Student: The target is the flagellar protein FlgN from Carboxydothermus.

Target sequence: MEEGIKELFRKEVRLLAELLVIIDEQIQNILEQKIDDFSKNLQKMAGIATEVAEVEKERYAATYGRDFSDEDAEVITALKEHARKVQEKNETLTLLLRQELSFNQFLQKNLLPEGNNSILDRQV

Starting minibinder: MDDDLESLAVILYKQVKQQMEILEEIMESQSESEDGEEPDEEMIKKAEEAFEVLEEEVKELKA

Predicted complex (target, then binder):
């Protein structure tokens, strides 16, 4: 594999590694309820994802019809491993966000006097 | 295979979109419950703008 093509793979790996750090920060931001910091990092995540899309376009154009050797497999495996980790961490992050939303919606419903004939009003 | 490498940007786009949508709902719920905090509207707007750029870039991959 030509060195210029290997650099495209390495660039994408670096972008994903940066994204992994930001996702870890996002998980902490949700756990600590730092919504402002979460919003700032969403902007960063979208920007990095845009760069990933640009690098992917270049990488696919440069690798069309090429064969890879055992040395090339290492950089390809690194990319696949980073992509898998990003996907898994984002699934965790999304789950935490859904739990936070559900908690906020529960609080909002229980702060309104509407529908006071709930089971909780029966003096358990 | 795994055209998943070819669609990584699409996967990221979908995940960021979902996270932004959930965040907006959380902020709306908190704004009604809490009176003293209004810090995020500008940051959300900037995140939405960055997301629109991502959406356009992902569309180019499909073309």
């Amino acid at each position: 594999m030509e060195e210029g093509i290997k650099e495209l793979f390495r660039k994408e790996v670096r972008l994903l590694a940066e994204l992994l750090v930001i996702i870890d920060e996002q998980i902490q931001n949700i756990l600590e309820q730092k919504i402002d910091d979460f919003s700032k990092n969403l902007q960063k995540m979208a920007g990095i994802a845009t760069e990933v899309a640009e690098v992917e376009k270049e990488r696919y154009a440069a690798t069309y019809g090429r064969d890879f050797s055992d040395e090339d497999a290492e950089v390809i495996t690194a990319l696949k491993e980073h992509a898998r980790k990003v996907q898994e961490k984002n699934e965790t992050l999304t789950l935490l966000l859904r739990q936070e939303l559900s908690f906020n919606q529960f609080l909002q419903k229980n702060l309104l006097p509407e529908g006071n004939n709930s089971i909780l009003d029966r003096q358990v | 295979m795994d055209d998943d490498l070819e669609s990584l940007a699409v996967i990221l786009y979908k995940q960021v979109k979902q996270q932004m949508e959930i965040l907006e709902e959380i902020m709306e719920s908190q704004s009604e419950s809490e009176d003293g905090e209004e810090p995020d509207e500008e940051m959300i707007k900037k995140a939405e703008e960055a997301f629109e750029v991502l959406e356009e870039e992902v569309k180019e991959l499909k073309a």

All structures here are computed, and each change in binding reflects a prediction model's assessment of the interface, not a measurement. What does the binder edit Q15I do?

Tutor: Q15, on the binder's first helix, rests against target N90 and hydrogen-bonds to it and to the backbone of target Q87. The mutant is predicted to bind better and becomes the reference, the design on which further edits are made. I15 keeps the N90 contact without either bond, while binder Q18 takes over from Q19 in bonding to target T94. Those two bonds at position 15 appear dispensable, perhaps because burying a polar amide costs about as much as they repay.

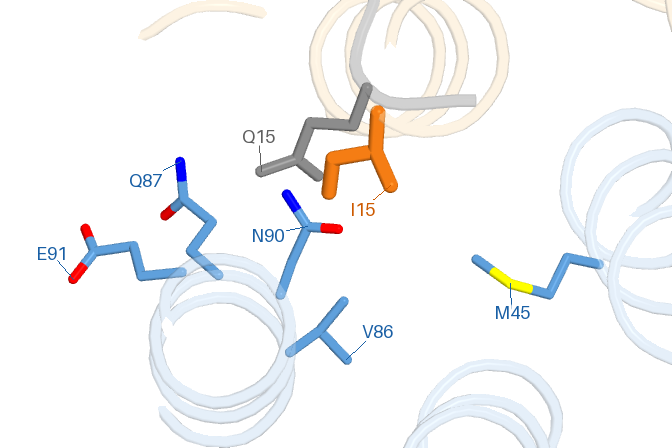
Q15I is shown near target Q87 and N90, with the old side chain gray, the new one orange and target residues blue. Throughout, dashed lines are the polar contacts of just the one model drawn; the description keeps to bonds found in a majority of the models.

Student: What about E6D?

Tutor: E6 sits in the binder's opening loop, with no lasting hold on the target. Predicted binding is about the same, so the reference stays. D6 finds no partner either, and shortening a free acidic side chain probably matters little.

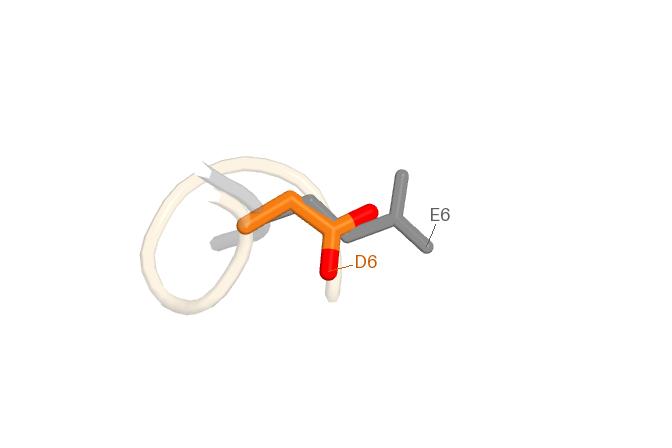
E6D is shown with no target residue close enough to draw.

Student: How does A9F/L54K/L61Q fare?

Tutor: Binder A9 lies against target A53 and makes a backbone hydrogen bond with target E56. On the second helix, L54 touches target A49, and L61 touches target A53 and K57. The mutant is predicted to bind far worse and is dropped. It has no reliable pose from which to read contacts. Phenylalanine may crowd a tight spot, and the polar replacements may weaken nonpolar packing, but no single edit can be blamed.

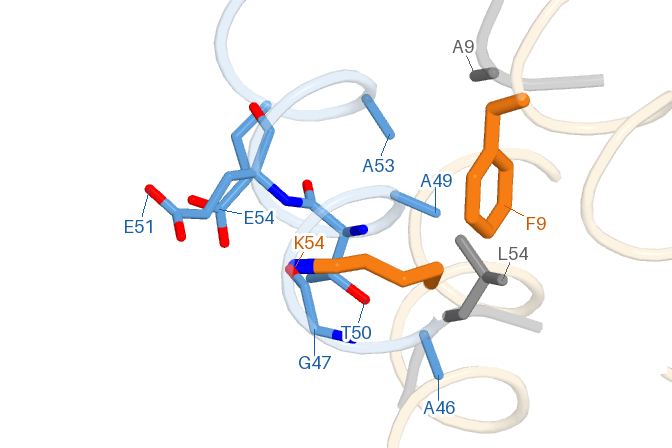
L54K and A9F are laid onto the earlier design's pose, near target A49, T50 and A53.

Student: And L12T/L54F?

Tutor: Binder L12 nestles among target L16, L19, A49 and V52, and binder L54 also meets A49. This is a large predicted loss, and the reference stands. The binder can't be placed with confidence. I suspect that small, polar threonine fills the hydrophobic patch poorly, though the bulkier ring at position 54 could also be responsible.

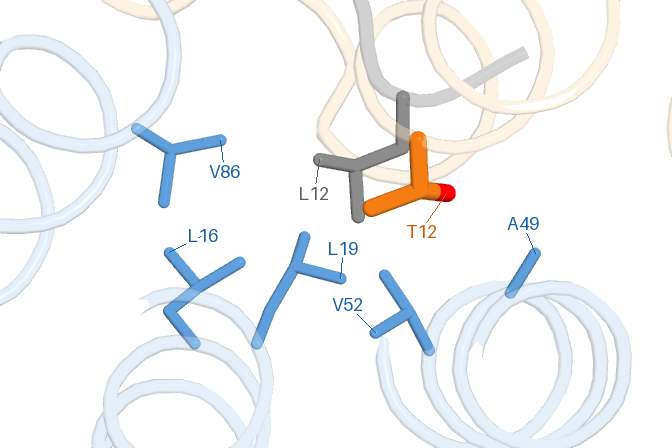
L12T is shown among target L16, L19, A49, V52 and V86.

Student: What happens with G36K?

Tutor: G36 lies in the loop between the binder's helices and has no regular target partner. Predicted binding is essentially unchanged, and the edit isn't kept. The lysine doesn't engage the target either, so its charge probably stays in solvent.

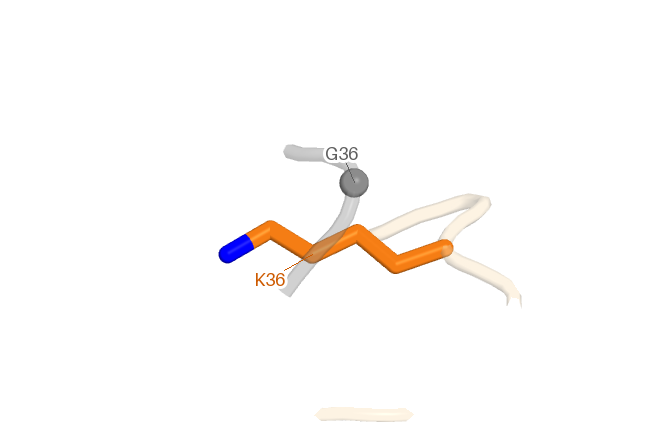
G36K is shown with the old binder laid onto the new pose and no target residue nearby.

Student: What does I15Y/A47R do?

Tutor: Binder I15 touches target N90, and A47, on the second helix, touches target Q43. The mutant is predicted to bind about as well as the reference, which stays. Y15 hydrogen-bonds to target E91 and the Q87 backbone, while R47 bonds to target S39 and reaches L42. Elsewhere some contacts form and others vanish, including that of binder L8 with target V52. The new bonds may only repay the cost of taking polar groups out of water, or the edits may offset each other.

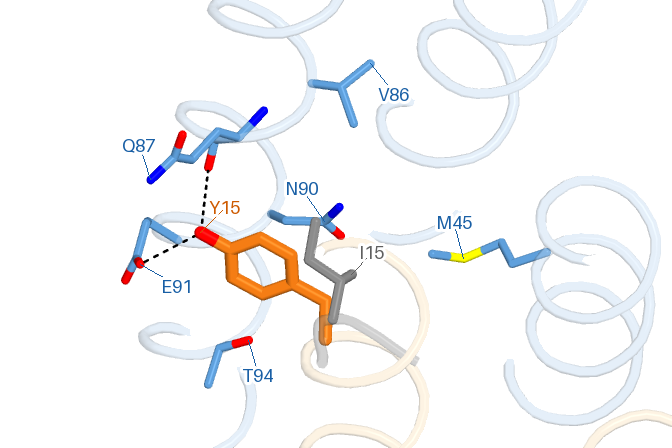
I15Y is shown beside target Q87, N90 and E91.

Student: How about D2I/K46E/A47L?

Tutor: D2, in the opening loop, grazes target K80, while binder K46 and A47 both lean on target Q43. Together the edits are predicted to improve binding, and all three enter the reference. I2 now meets target F68, L47 covers target L42 as well as Q43, and E46 only brushes Q43. Added hydrophobic contact at two separate sites is a plausible reason, although the edits' shares can't be separated.

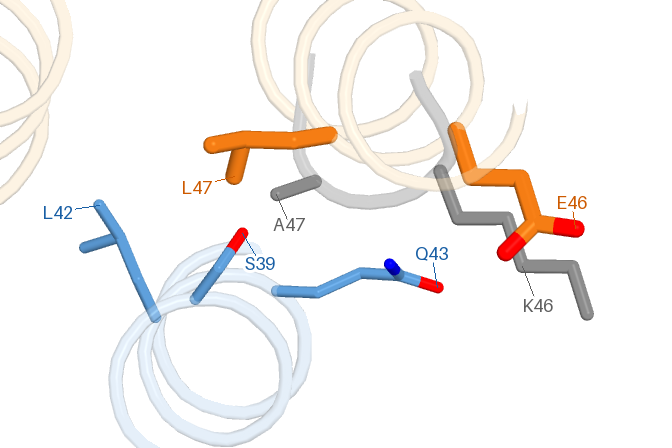
A47L and K46E are shown with target S39, L42 and Q43.

Student: What comes of I22A/E24K/M27Y?

Tutor: All three are on the first helix. I22 lies against target L97 and R98, E24 has no stable contact, and M27 skims target I35 and S39. There is no clear predicted change, so the reference holds. Y27 settles against target I35 and hydrogen-bonds to D36, but A22 keeps only L97, and binder S29 loses its bond to target Q108. A gain from the tyrosine could be cancelling a loss from the smaller alanine.

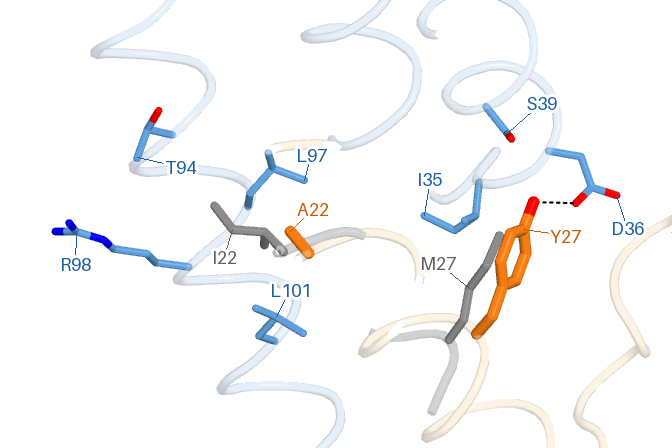
I22A and M27Y are shown with target I35, D36, S39, L97 and R98.

Student: And L8I on its own?

Tutor: L8, early in the first helix, contacts target L16 and L79 and has a backbone hydrogen bond with target E56. Predicted binding stays level, and leucine is retained. I8 keeps those contacts and adds target V52 and A83, while binder E32 slips off target Q108. This patch seems to accept either isomer.

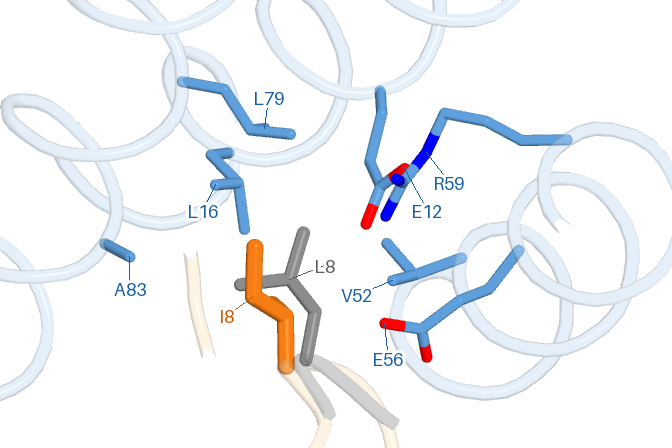
L8I is shown among target L16, V52, E56, L79 and A83.

Student: What does M27Y/E57K give?

Tutor: Binder M27 has only light contact with target I35 and S39. E57, on the second helix, touches target A53 and E54, which puts two negative charges close together. The result is a predicted gain, and both edits join the reference. Binder K57 forms a salt bridge with target E54, while Y27 rests on target I35 and hydrogen-bonds to D36 and S39. Turning repulsion into attraction is a likely contributor. M27Y brought no net gain in its earlier combination, but I22A may have masked it, so neither edit earns sole credit.

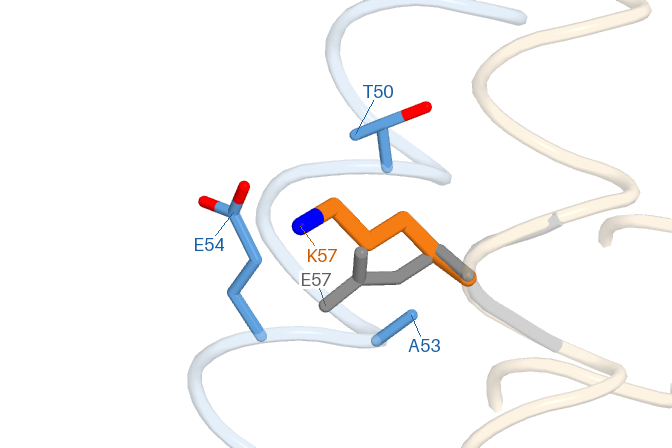
E57K is shown beside target T50, A53 and E54.

Student: What about L8I/E38K on that reference?

Tutor: Here binder L8 touches target L16, V52 and L79, while E38, in the connecting loop, has no persistent contact. The pair is predicted to leave binding much as it is, and isn't adopted. I8 adds target A83 and K38 finds no partner, which fits a conservative swap paired with an edit outside the interface.

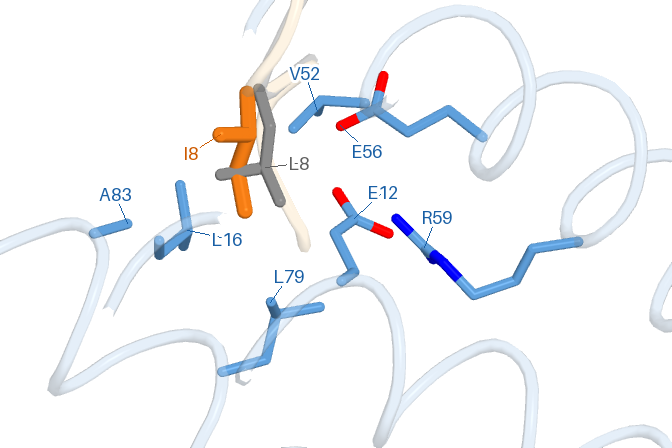
L8I is shown with target residues including L16, V52, L79 and A83.

Student: And G36K/E38K together?

Tutor: Neither of these binder loop residues holds on to the target. No real gain or loss is predicted, so the reference is unchanged. Both lysines remain unengaged, suggesting that the interface is insensitive to charge at these positions.

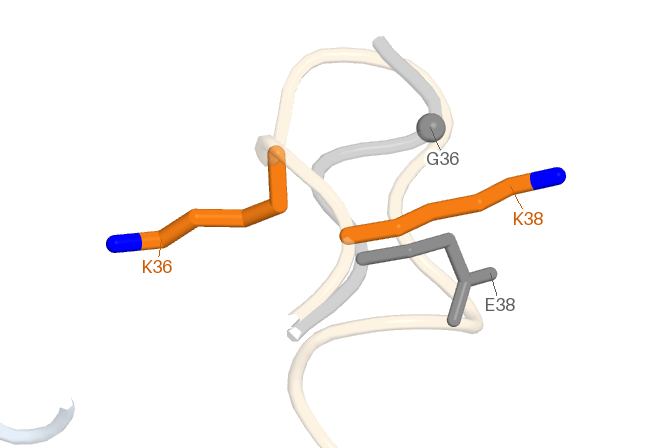
G36K and E38K are shown with the old binder laid onto the new pose and no target residue nearby.

Student: How does A9L/Q19V/I26V turn out?

Tutor: These span the first helix. A9 sits against target A53, and I26 against target E100 and L101. Q19 hydrogen-bonds to target Q26 and N90 while lying among F38, L42, M45 and L97. The edits are predicted to impair binding severely and are discarded. No trustworthy pose emerges, so the cause is uncertain. Valine has neither glutamine's reach nor its side-chain hydrogen bonds, and it also shortens position 26. Both mutants that enlarge A9 fare badly, but each carries other edits.

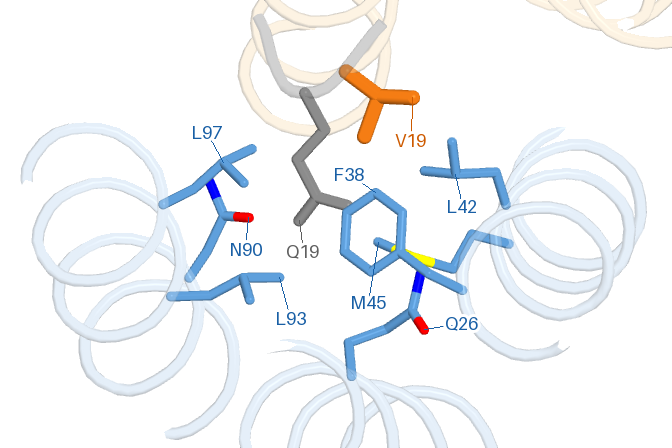
Q19V is shown among target Q26, F38, L42, M45, N90, L93 and L97.

Student: What does D4P/E6D change?

Tutor: In the binder's opening loop, D4 has no consistent contact and E6 just brushes target E56. The mutant is predicted to bind about equally well and is set aside. Neither new residue makes a lasting contact, and any stiffening from proline seems to bring little.

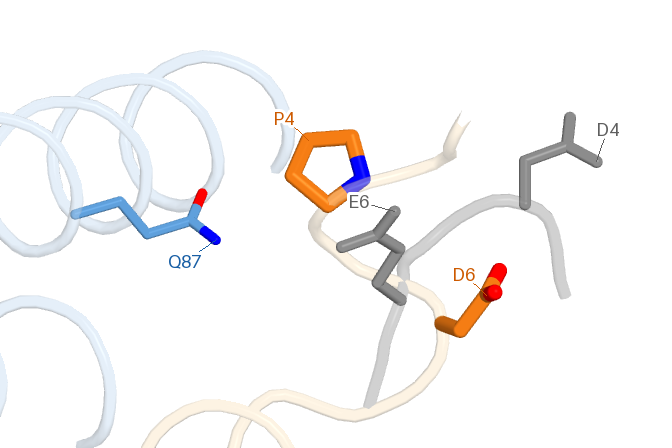
E6D and D4P are shown with target Q87.

Student: And L8I/L61V?

Tutor: Binder L8 sits among target L16, V52 and L79, and L61, late in the second helix, meets target A53, E56 and K57. Predicted binding hardly moves, so both leucines stay. I8 again adds target A83, while V61 trades target E56 for Y60. Position 61 appears to tolerate a smaller nonpolar side chain.

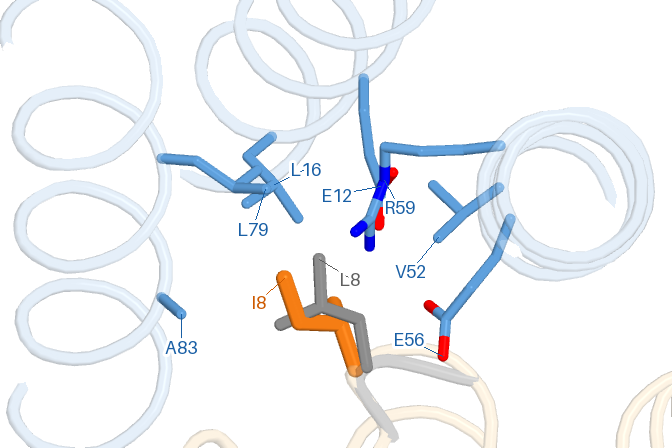
L8I is shown near target L16, V52, E56, L79 and A83.

Student: What about L8I/G36K?

Tutor: Binder L8 starts with those same hydrophobic neighbors, and G36 with no steady partner. The predicted effect is neutral, and neither edit is carried forward. I8 exchanges target V52 for A83, and K36 stays free, in line with how little each edit does alone.

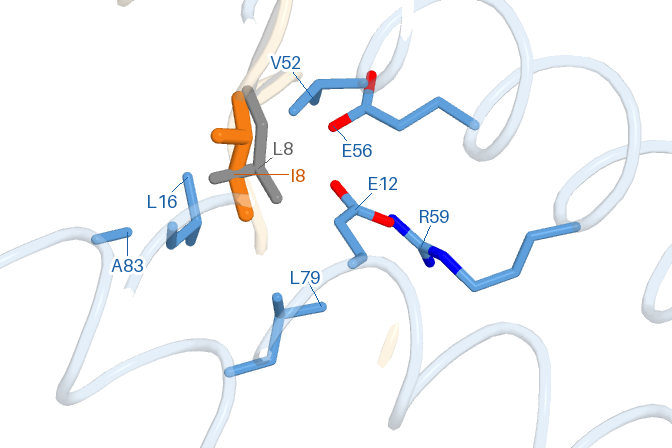
L8I is shown with its target neighbors, including L16, V52, L79 and A83.

Student: What does V53H do?

Tutor: V53, on the binder's second helix, makes glancing contact with target T50. The mutant is predicted to bind much like the reference, which is kept. H53 lies more fully against T50, but the contacts don't explain why that brings no benefit.

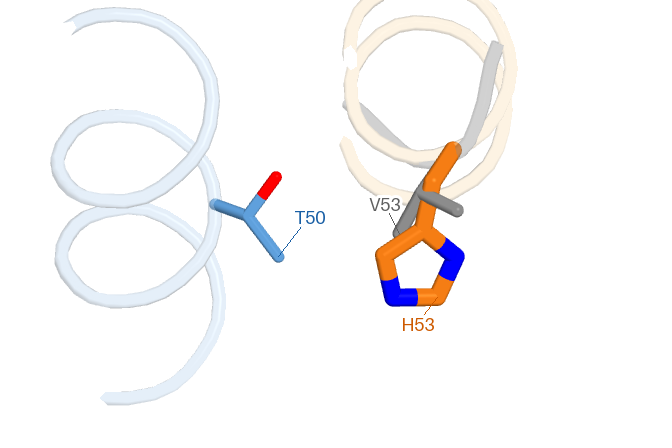
V53H is shown beside target T50.

Student: Which design comes out best overall?

Tutor: The one carrying D2I/Q15I/M27Y/K46E/A47L/E57K. It is predicted to bind far better than the starting design, and its interface is modelled with confidence.

Final sequence: MIDDLESLAVILYKIVKQQMEILEEIYESQSESEDGEEPDEEMIKELEEAFEVLEEKVKELKA

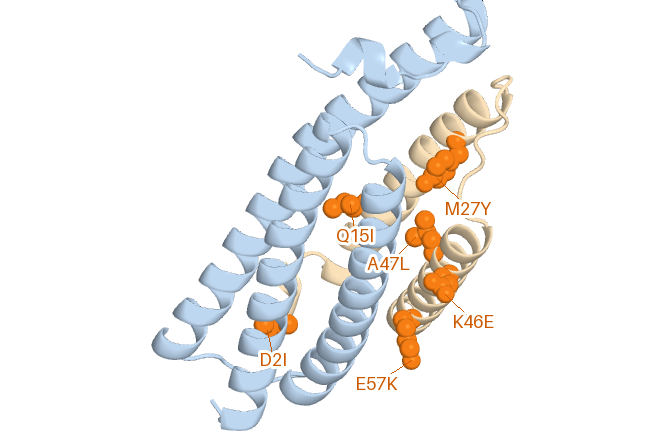
The whole final complex is shown with the target pale blue, the binder pale orange and side chains that differ from the start as orange spheres.

Student: So what does this target want from a binder?

Tutor: The predictions favor a largely nonpolar face along the first helix. That means leucine or isoleucine at 8 and leucine at 12 against the patch around target L16 and V52, isoleucine over glutamine at 15, and I22 and I26 near target L101. Within that face, the best design keeps a small alanine at 9 and a glutamine at 19 that bonds to target Q26 and N90. On the second helix, it keeps leucine at 54 and an aliphatic residue at 61.

Around this core, the favored combinations put hydrophobic residues at 2 and 47, toward target F68 and L42, tyrosine at 27 by target I35 and D36, and a positive charge at 57 opposite target E54.

The predictions argue against combinations that enlarge binder A9, shorten L12 or Q19, or put lysine or phenylalanine at 54, though none of those edits appears alone. The edits at loop positions 4, 6, 36 and 38 offer little, and extra contacts by themselves don't guarantee a predicted gain.